# Side-chain swaps in a nanobody modelled against ParE

The target was the plasmid stabilization system protein ParE from Verrucomicrobiota. Its site was a mostly helical surface adjoining a short stretch of strand, with both hydrophobic and charged side chains.

Target sequence: MRKLRILPEVTEDTAEAAEWYDRCGGKALGDRFLDVFYSYLPKILLDADIHRPVYRQFKRILIKPFPYAVYFRIHQEWVVVTLVWHTARNPEKLKELLDGRQRS

Starting nanobody (VHH) sequence: EVKLVESGGGLVQPGGSLRLSCAASGRITSRYTMGWYRQTPGKQRDLVAGIIGKIFPQYGDSVKGRFTISRDNTKNTVYLQMNSLKPEDTAVYYCAAGKHLDFAVGYFSYWGQGTQVTVSS

Modelled complex:
Amino acid sequence: MRKLRILPEVTEDTAEAAEWYDRCGGKALGDRFLDVFYSYLPKILLDADIHRPVYRQFKRILIKPFPYAVYFRIHQEWVVVTLVWHTARNPEKLKELLDGRQRS
Amino acid sequence: EVKLVESGGGLVQPGGSLRLSCAASGRITSRYTMGWYRQTPGKQRDLVAGIIGKIFPQYGDSVKGRFTISRDNTKNTVYLQMNSLKPEDTAVYYCAAGKHLDFAVGYFSYWGQGTQVTVSS
Repeated sequence: MRKLRILPEVTEDTAEAAEWYDRCGGKALGDRFLDVFYSYLPKILLDADIHRPVYRQFKRILIKPFPYAVYFRIHQEWVVVTLVWHTARNPEKLKELLDGRQRS
Repeated sequence: EVKLVESGGGLVQPGGSLRLSCAASGRITSRYTMGWYRQTPGKQRDLVAGIIGKIFPQYGDSVKGRFTISRDNTKNTVYLQMNSLKPEDTAVYYCAAGKHLDFAVGYFSYWGQGTQVTVSS
């Protein structure tokens, strides 16, 4: 079966989001964001094949109720979580980051 | 200061069970990835079990189905329940913590001192 890999850059993506929510609604809100993100990791691993690519080989899942998306790709036996992205941010920057992290 | 303290190791017969505990200082929060590694003399540390948050565990192939990792954030403690122990499980077991969402040894910044587990007749 496939294995899950999470790029180190995703650690920074989720830390930035959690810190933003800490400032907005306290540590409990930042913790809630992270718990929701973690809850999607098993789903991504188990259901990776059913998602259609949205940019090159990258697939996307929205993490409700937060306005964030998790981008991932399949490479042989690996599902690689590549980017966590606020859905309102610039789509050209999104493409730049995905292209840059694909070589990592 | 960050501190990890393992306990629960010892001598046990094949087929027996042990439960390891890792008490973390309050600076290691629920935002840390935590895991258990083991090492025999002359070998590298091998992943036994790791957990992201409270809900995404991962296990080394040789322990799947026998060992269970769990985490109690109210006690700031990670547990490793080891069942059906084999002589091959004999090692020093280390608790580890890091902020990365990966179980590669190099991503863990904090390590405990280790607790010996010996499985022998």

All structures and binding effects were computed, and none was measured. Numbering is sequential along each chain and follows no antibody scheme. At each step, a script chose swaps and applied them to the best design so far, which also served as the comparison.

## Step 1: I28D and F56Y

The I28D/F56Y variant was predicted to bind better and was kept. In CDR1, I28 had lacked a stable partner, whereas D28 formed a salt bridge with target K27, which also gained a hydrogen bond from binder S30. In CDR2, Y56 lay against target L4, L41 and P42, as phenylalanine had. The charge pair seemed the likelier cause, although neither swap was tested alone.

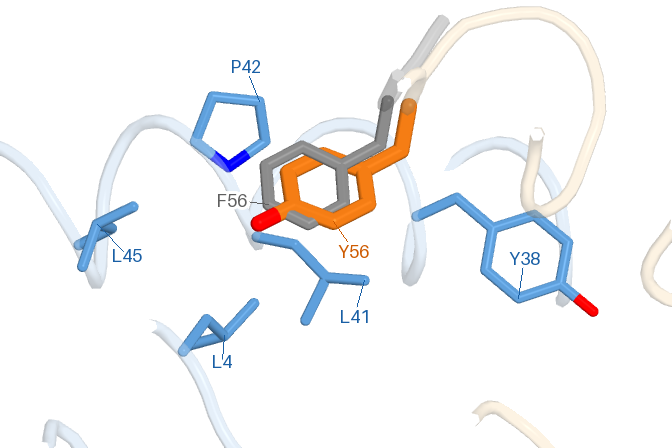
F56Y beside target L4, Y38, L41, P42 and L45, with the old side chain gray, the new one orange and target residues blue. Each close-up shows one of several predicted models, with close polar atoms joined by dashes; the description keeps to bonds found in a majority of the models.

## Step 2: D28A and G53E

D28A with G53E sharply lowered predicted affinity, and the pair was dropped. The variant could not be placed reliably on the target. Alanine cannot form the bridge to target K27, and glutamate may have crowded the spot where G53 had grazed target Y38.

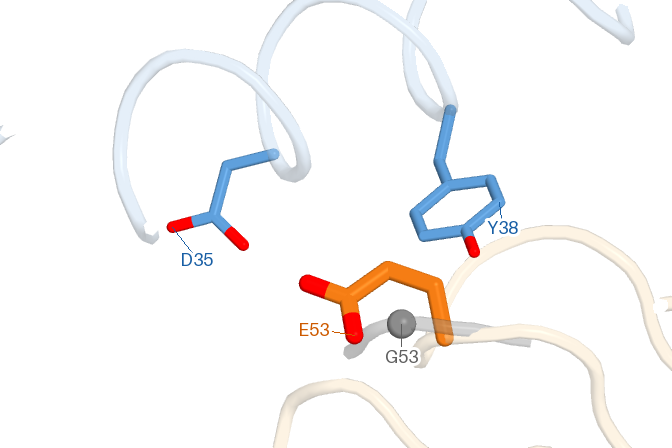
G53E with target D35 and Y38.

## Step 3: R31Y and G53L

With R31Y and G53L, the modelled complex seemed far looser, and both were discarded. No trustworthy pose emerged. R31 had formed salt bridges with target D22 and D31, hydrogen-bonded to the K27 backbone and rested on L34. Losing its charge, adding bulk at position 53, or both could have been responsible.

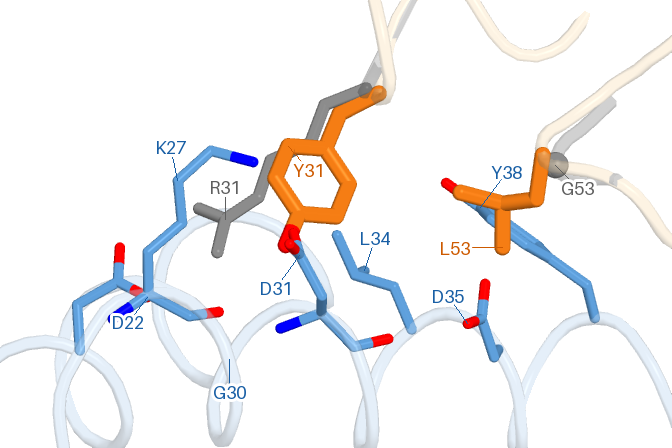
R31Y and G53L overlaid on the earlier pose, near target D22, K27, D31, L34 and Y38.

## Step 4: I55V and G106E

I55V with G106E was predicted to be beneficial and was carried forward. The smaller valine in CDR2 preserved contact with target Y38 and S39, while CDR3 position 106 had no lasting contact before or after. The contacts did not explain the gain.

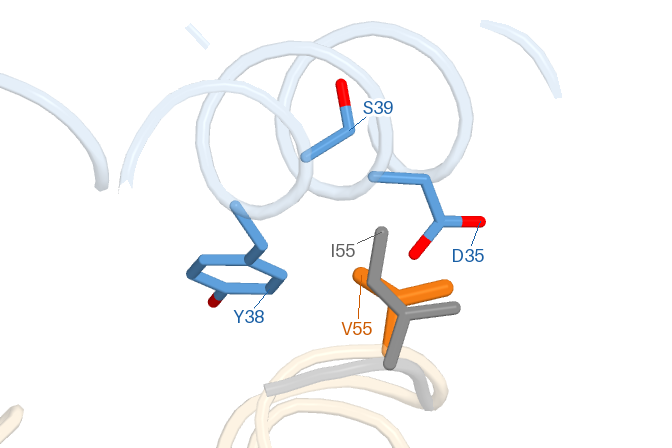
I55V with target D35, Y38 and S39.

## Step 5: H100K and L101S

The CDR3 swaps H100K and L101S greatly lowered computed affinity and were rejected. Position 100 stayed peripheral. S101 retained leucine's contact with target I6 and its backbone hydrogen bond to T11, and added another bond to T11, but lost F37. Binder V55 also left target S39. The extra hydrogen bond apparently could not replace hydrophobic packing.

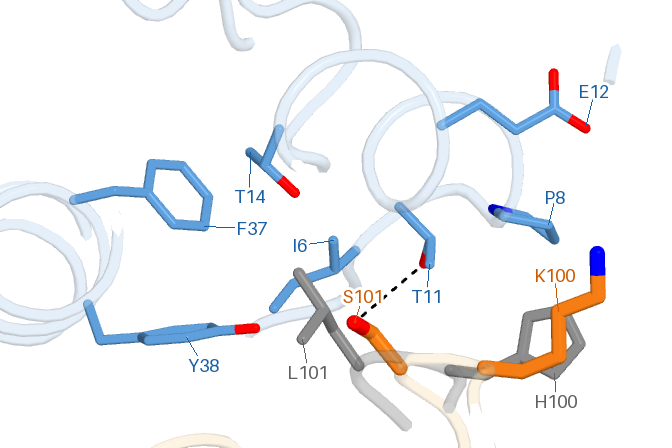
L101S and H100K with target I6, P8, T11, E12 and F37.

## Step 6: K99L and H100R

With K99L and H100R, the modelled complex seemed about as tight, and the best design so far stood. Both CDR3 positions still only brushed the target, around P8 and T11, consistent with the small effect. Binder S30 lost its hydrogen bond to target K27.

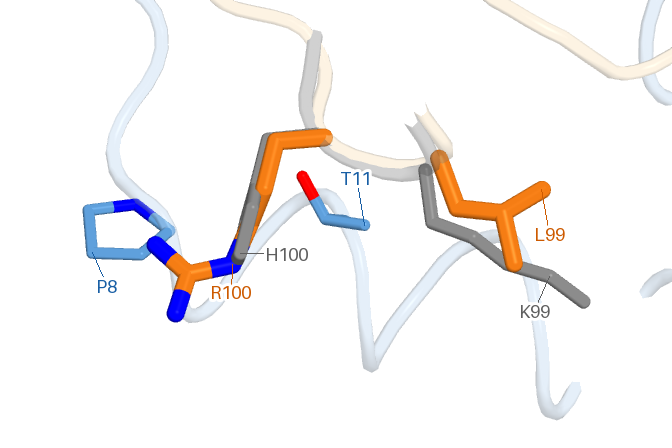
H100R and K99L with target P8 and T11.

## Step 7: I52M and Y56G

I52M with Y56G was predicted to be highly detrimental and was set aside. I52 had leaned on target Y38, and Y56 on L4, L41 and P42. Neither replacement held a steady contact, and binder V55 lost target S39, suggesting that the hydrophobic grip of CDR2 had largely failed.

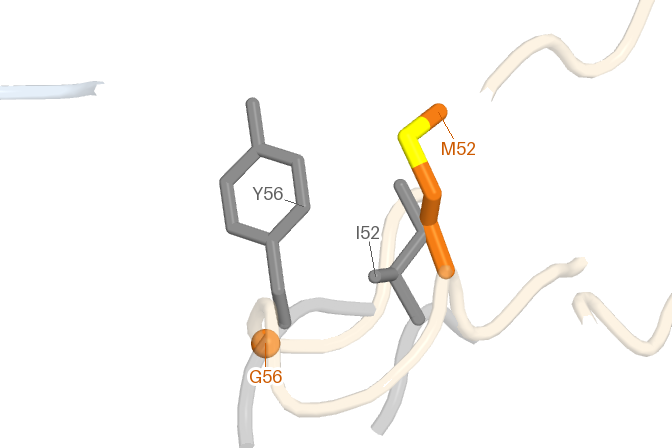
Y56G and I52M, with the old binder overlaid on the new pose.

## Step 8: Q58E and H100R

Q58E and H100R raised predicted affinity, and both were retained. In CDR2, E58 came just within reach of target L4, while R100 packed against P8, which histidine had only skimmed. That packing may have helped, but H100R had brought no gain alongside K99L, so credit remained uncertain.

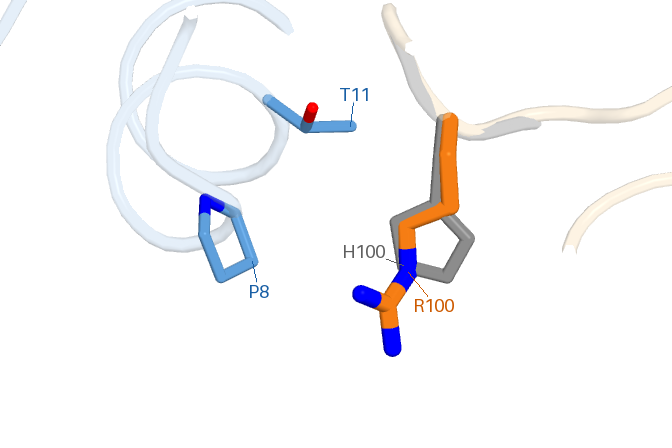
H100R with target P8 and T11.

## Step 9: D28Q, Y56W and R100A

With D28Q, Y56W and R100A, the computed complex seemed much looser, and none was kept. Q28 gave up the salt bridge to target K27, and A100 the packing against P8. These losses may have outweighed the added reach of W56 to target L45 and a new bridge from binder K54 to target D35.

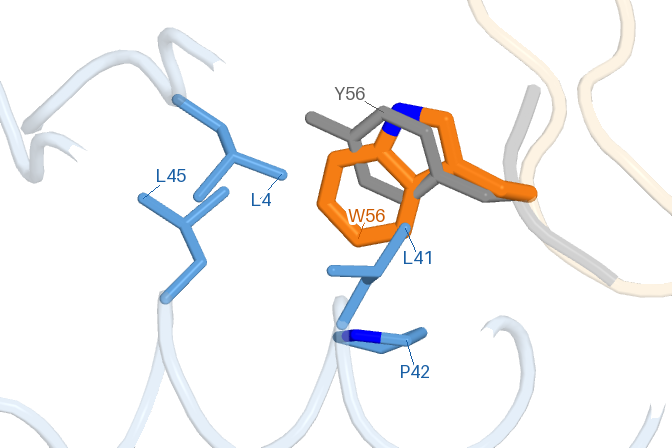
Y56W with target L4, L41, P42 and L45.

## Step 10: T29F, K99L, D102S and Y107D

The combination of T29F, K99L, D102S and Y107D was predicted to be beneficial and was adopted. Position 29 in CDR1 and positions 102 and 107 in CDR3 had no stable target partners before or after, and position 99 still grazed T11. Binder S30 and V55 lost their contacts with target K27 and S39, respectively, leaving the improvement unexplained.

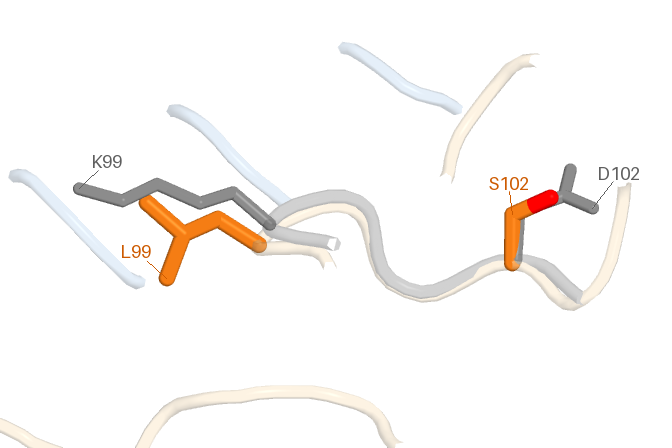
K99L and D102S on the binder.

## Step 11: G53W and Y56L

G53W with Y56L steeply lowered predicted affinity, and the pair was discarded. W53 spread across target D31, L34, D35 and Y38 and hydrogen-bonded to D35. However, L56 met only Y38, abandoning the patch around L41, and binder L101 lost target F37. Bulk at position 53 may have displaced the binder, or leucine may have been a poor substitute for the ring.

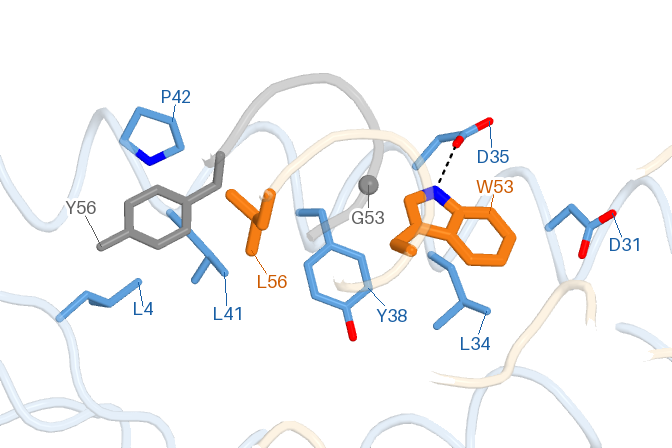
Y56L and G53W with target L4, D31, L34, D35, Y38, L41 and P42.

## Step 12: P57K, G98T and R100T

With P57K, G98T and R100T, the modelled complex seemed tighter, and all three were carried forward. Positions 57 (CDR2) and 98 (CDR3) remained without steady contacts, and T100 traded packing against target P8 for a glancing touch on T11. Binder L101 gained target V10, a possible benefit, although V55 lost target Y38 and D28 approached the like-charged target D31.

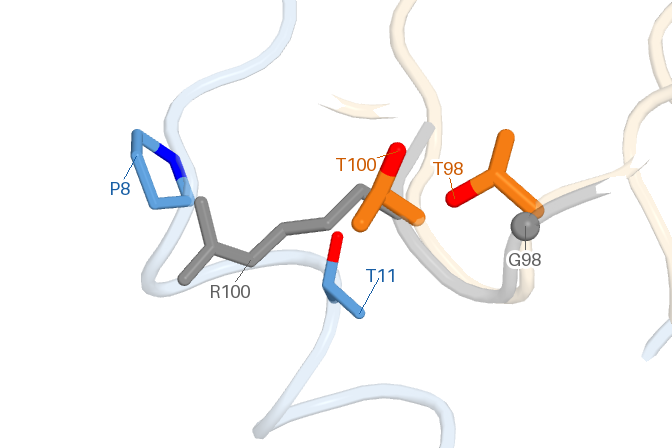
R100T and G98T with target P8 and T11.

## Step 13: G53N and T100N

The G53N/T100N variant was predicted to bind far worse and was rejected. N53 hydrogen-bonded to target D35 and lay against Y38, while position 100 stayed marginal. Binder L101 lost target V10. As with tryptophan, new contacts at position 53 accompanied a loss, hinting that the loop needed the small size or backbone freedom of glycine.

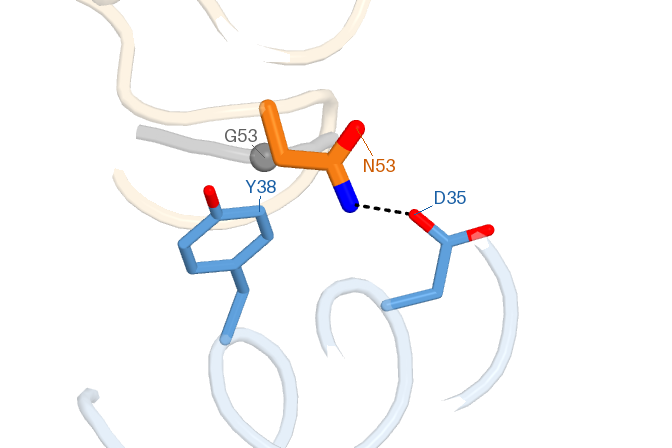
G53N with target D35 and Y38.

## Step 14: D28R, R31K and Y56F

D28R, R31K and Y56F greatly lowered computed affinity and were dropped. K31 kept only the contact with target L34. R28 took over the bridges to target D22 and D31, but put a positive charge against K27, formerly the partner of aspartate. F56 preserved the ring's contacts, so the rearranged charges were the likelier cause.

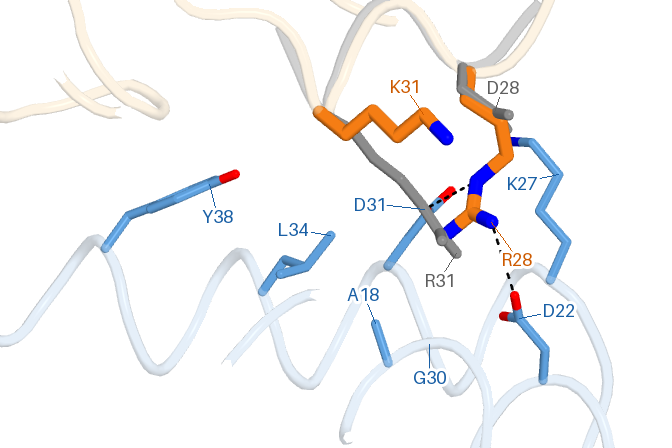
R31K and D28R with target D22, K27, D31 and L34.

## Step 15: Y56F and T100M

With Y56F and T100M, the modelled complex seemed about as tightly bound, and neither was adopted. F56 held target L4, L41 and P42 but not L45, while M100 reached P8. The tyrosine hydroxyl appeared dispensable, unless the two swaps offset each other.

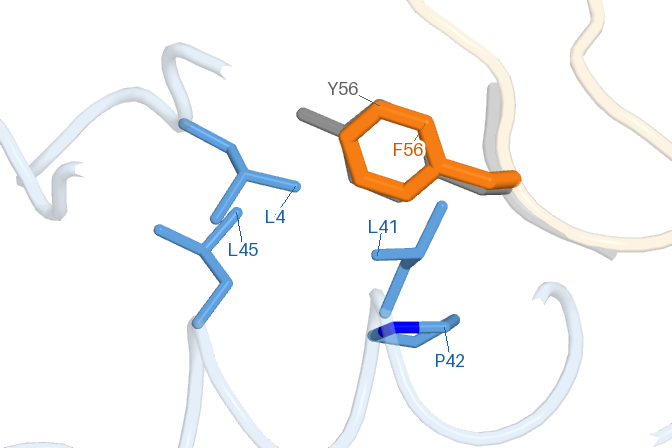
Y56F with target L4, L41, P42 and L45.

## Step 16: S30M, R31K, I52V and Y56H

Together, S30M, R31K, I52V and Y56H were predicted to be detrimental and were set aside. M30 settled against target D31 and L34, and V52 retained Y38 and L41. K31 again lacked arginine's salt bridges, a plausible cost, but H56 also lost target L45, and binder L101 lost target V10 and its bond to T11.

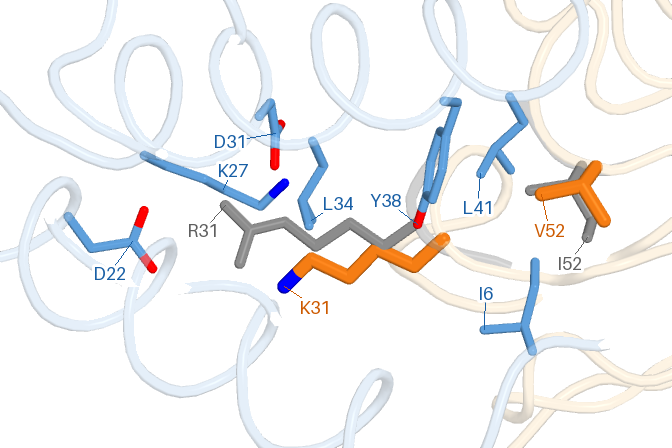
R31K and I52V with target D22, D31, L34, Y38 and L41.

## Step 17: D28P, Y56F, T98S and L99K

D28P, Y56F, T98S and L99K lowered predicted affinity and were not kept. Proline could not sustain the bridge to target K27, and F56 lost L45, while contacts at positions 98 and 99 remained negligible. Since Y56F had been tolerated in step 15, the missing bridge was a likelier explanation.

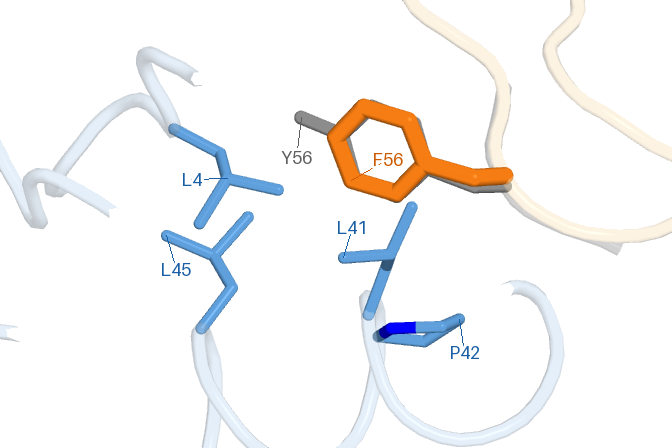
Y56F beside target L4, L41, P42 and L45.

## Final design

The design from step 12 was the best overall, with a confidently modelled interface and far better predicted binding than the start. It carried I28D, T29F, I55V, F56Y, P57K, Q58E, G98T, K99L, H100T, D102S, G106E and Y107D.

Final sequence: EVKLVESGGGLVQPGGSLRLSCAASGRDFSRYTMGWYRQTPGKQRDLVAGIIGKVYKEYGDSVKGRFTISRDNTKNTVYLQMNSLKPEDTAVYYCAATLTLSFAVEDFSYWGQGTQVTVSS

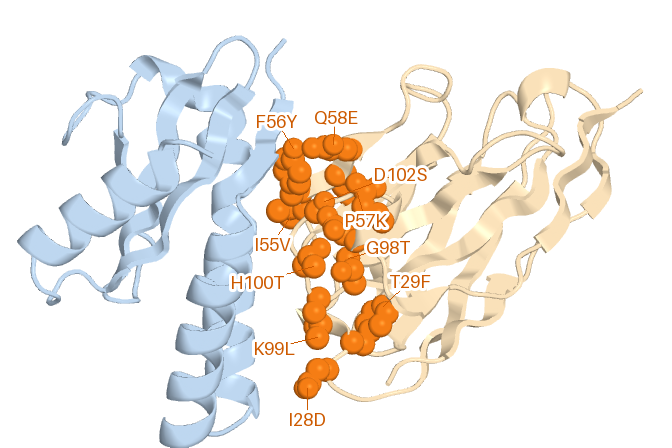
The final complex, with the target pale blue, the binder pale orange and side chains that differ from the start as orange spheres.

## What the predictions favored

Because swaps always came in groups, preferences at single positions are inferences. In CDR1, the predictions favored complementary charges: aspartate at 28 facing target K27, and arginine at 31 spanning target D22 and D31. In CDR2, they favored an aliphatic side chain at 52 against target Y38 and L41, glycine at 53, and tyrosine or phenylalanine at 56 on the patch of L4, L41, P42 and L45, with binder V55 alongside at P42. In CDR3, they favored leucine at 101 against target I6, V10 and F37, whereas positions 99 and 100 tolerated varied chemistry.

The changes to avoid, on these predictions, were removing the acid at 28, replacing R31 even with lysine, adding a side chain at 53, losing the ring at 56 and making 101 small and polar. New contacts did not rescue any variant that made one of these changes.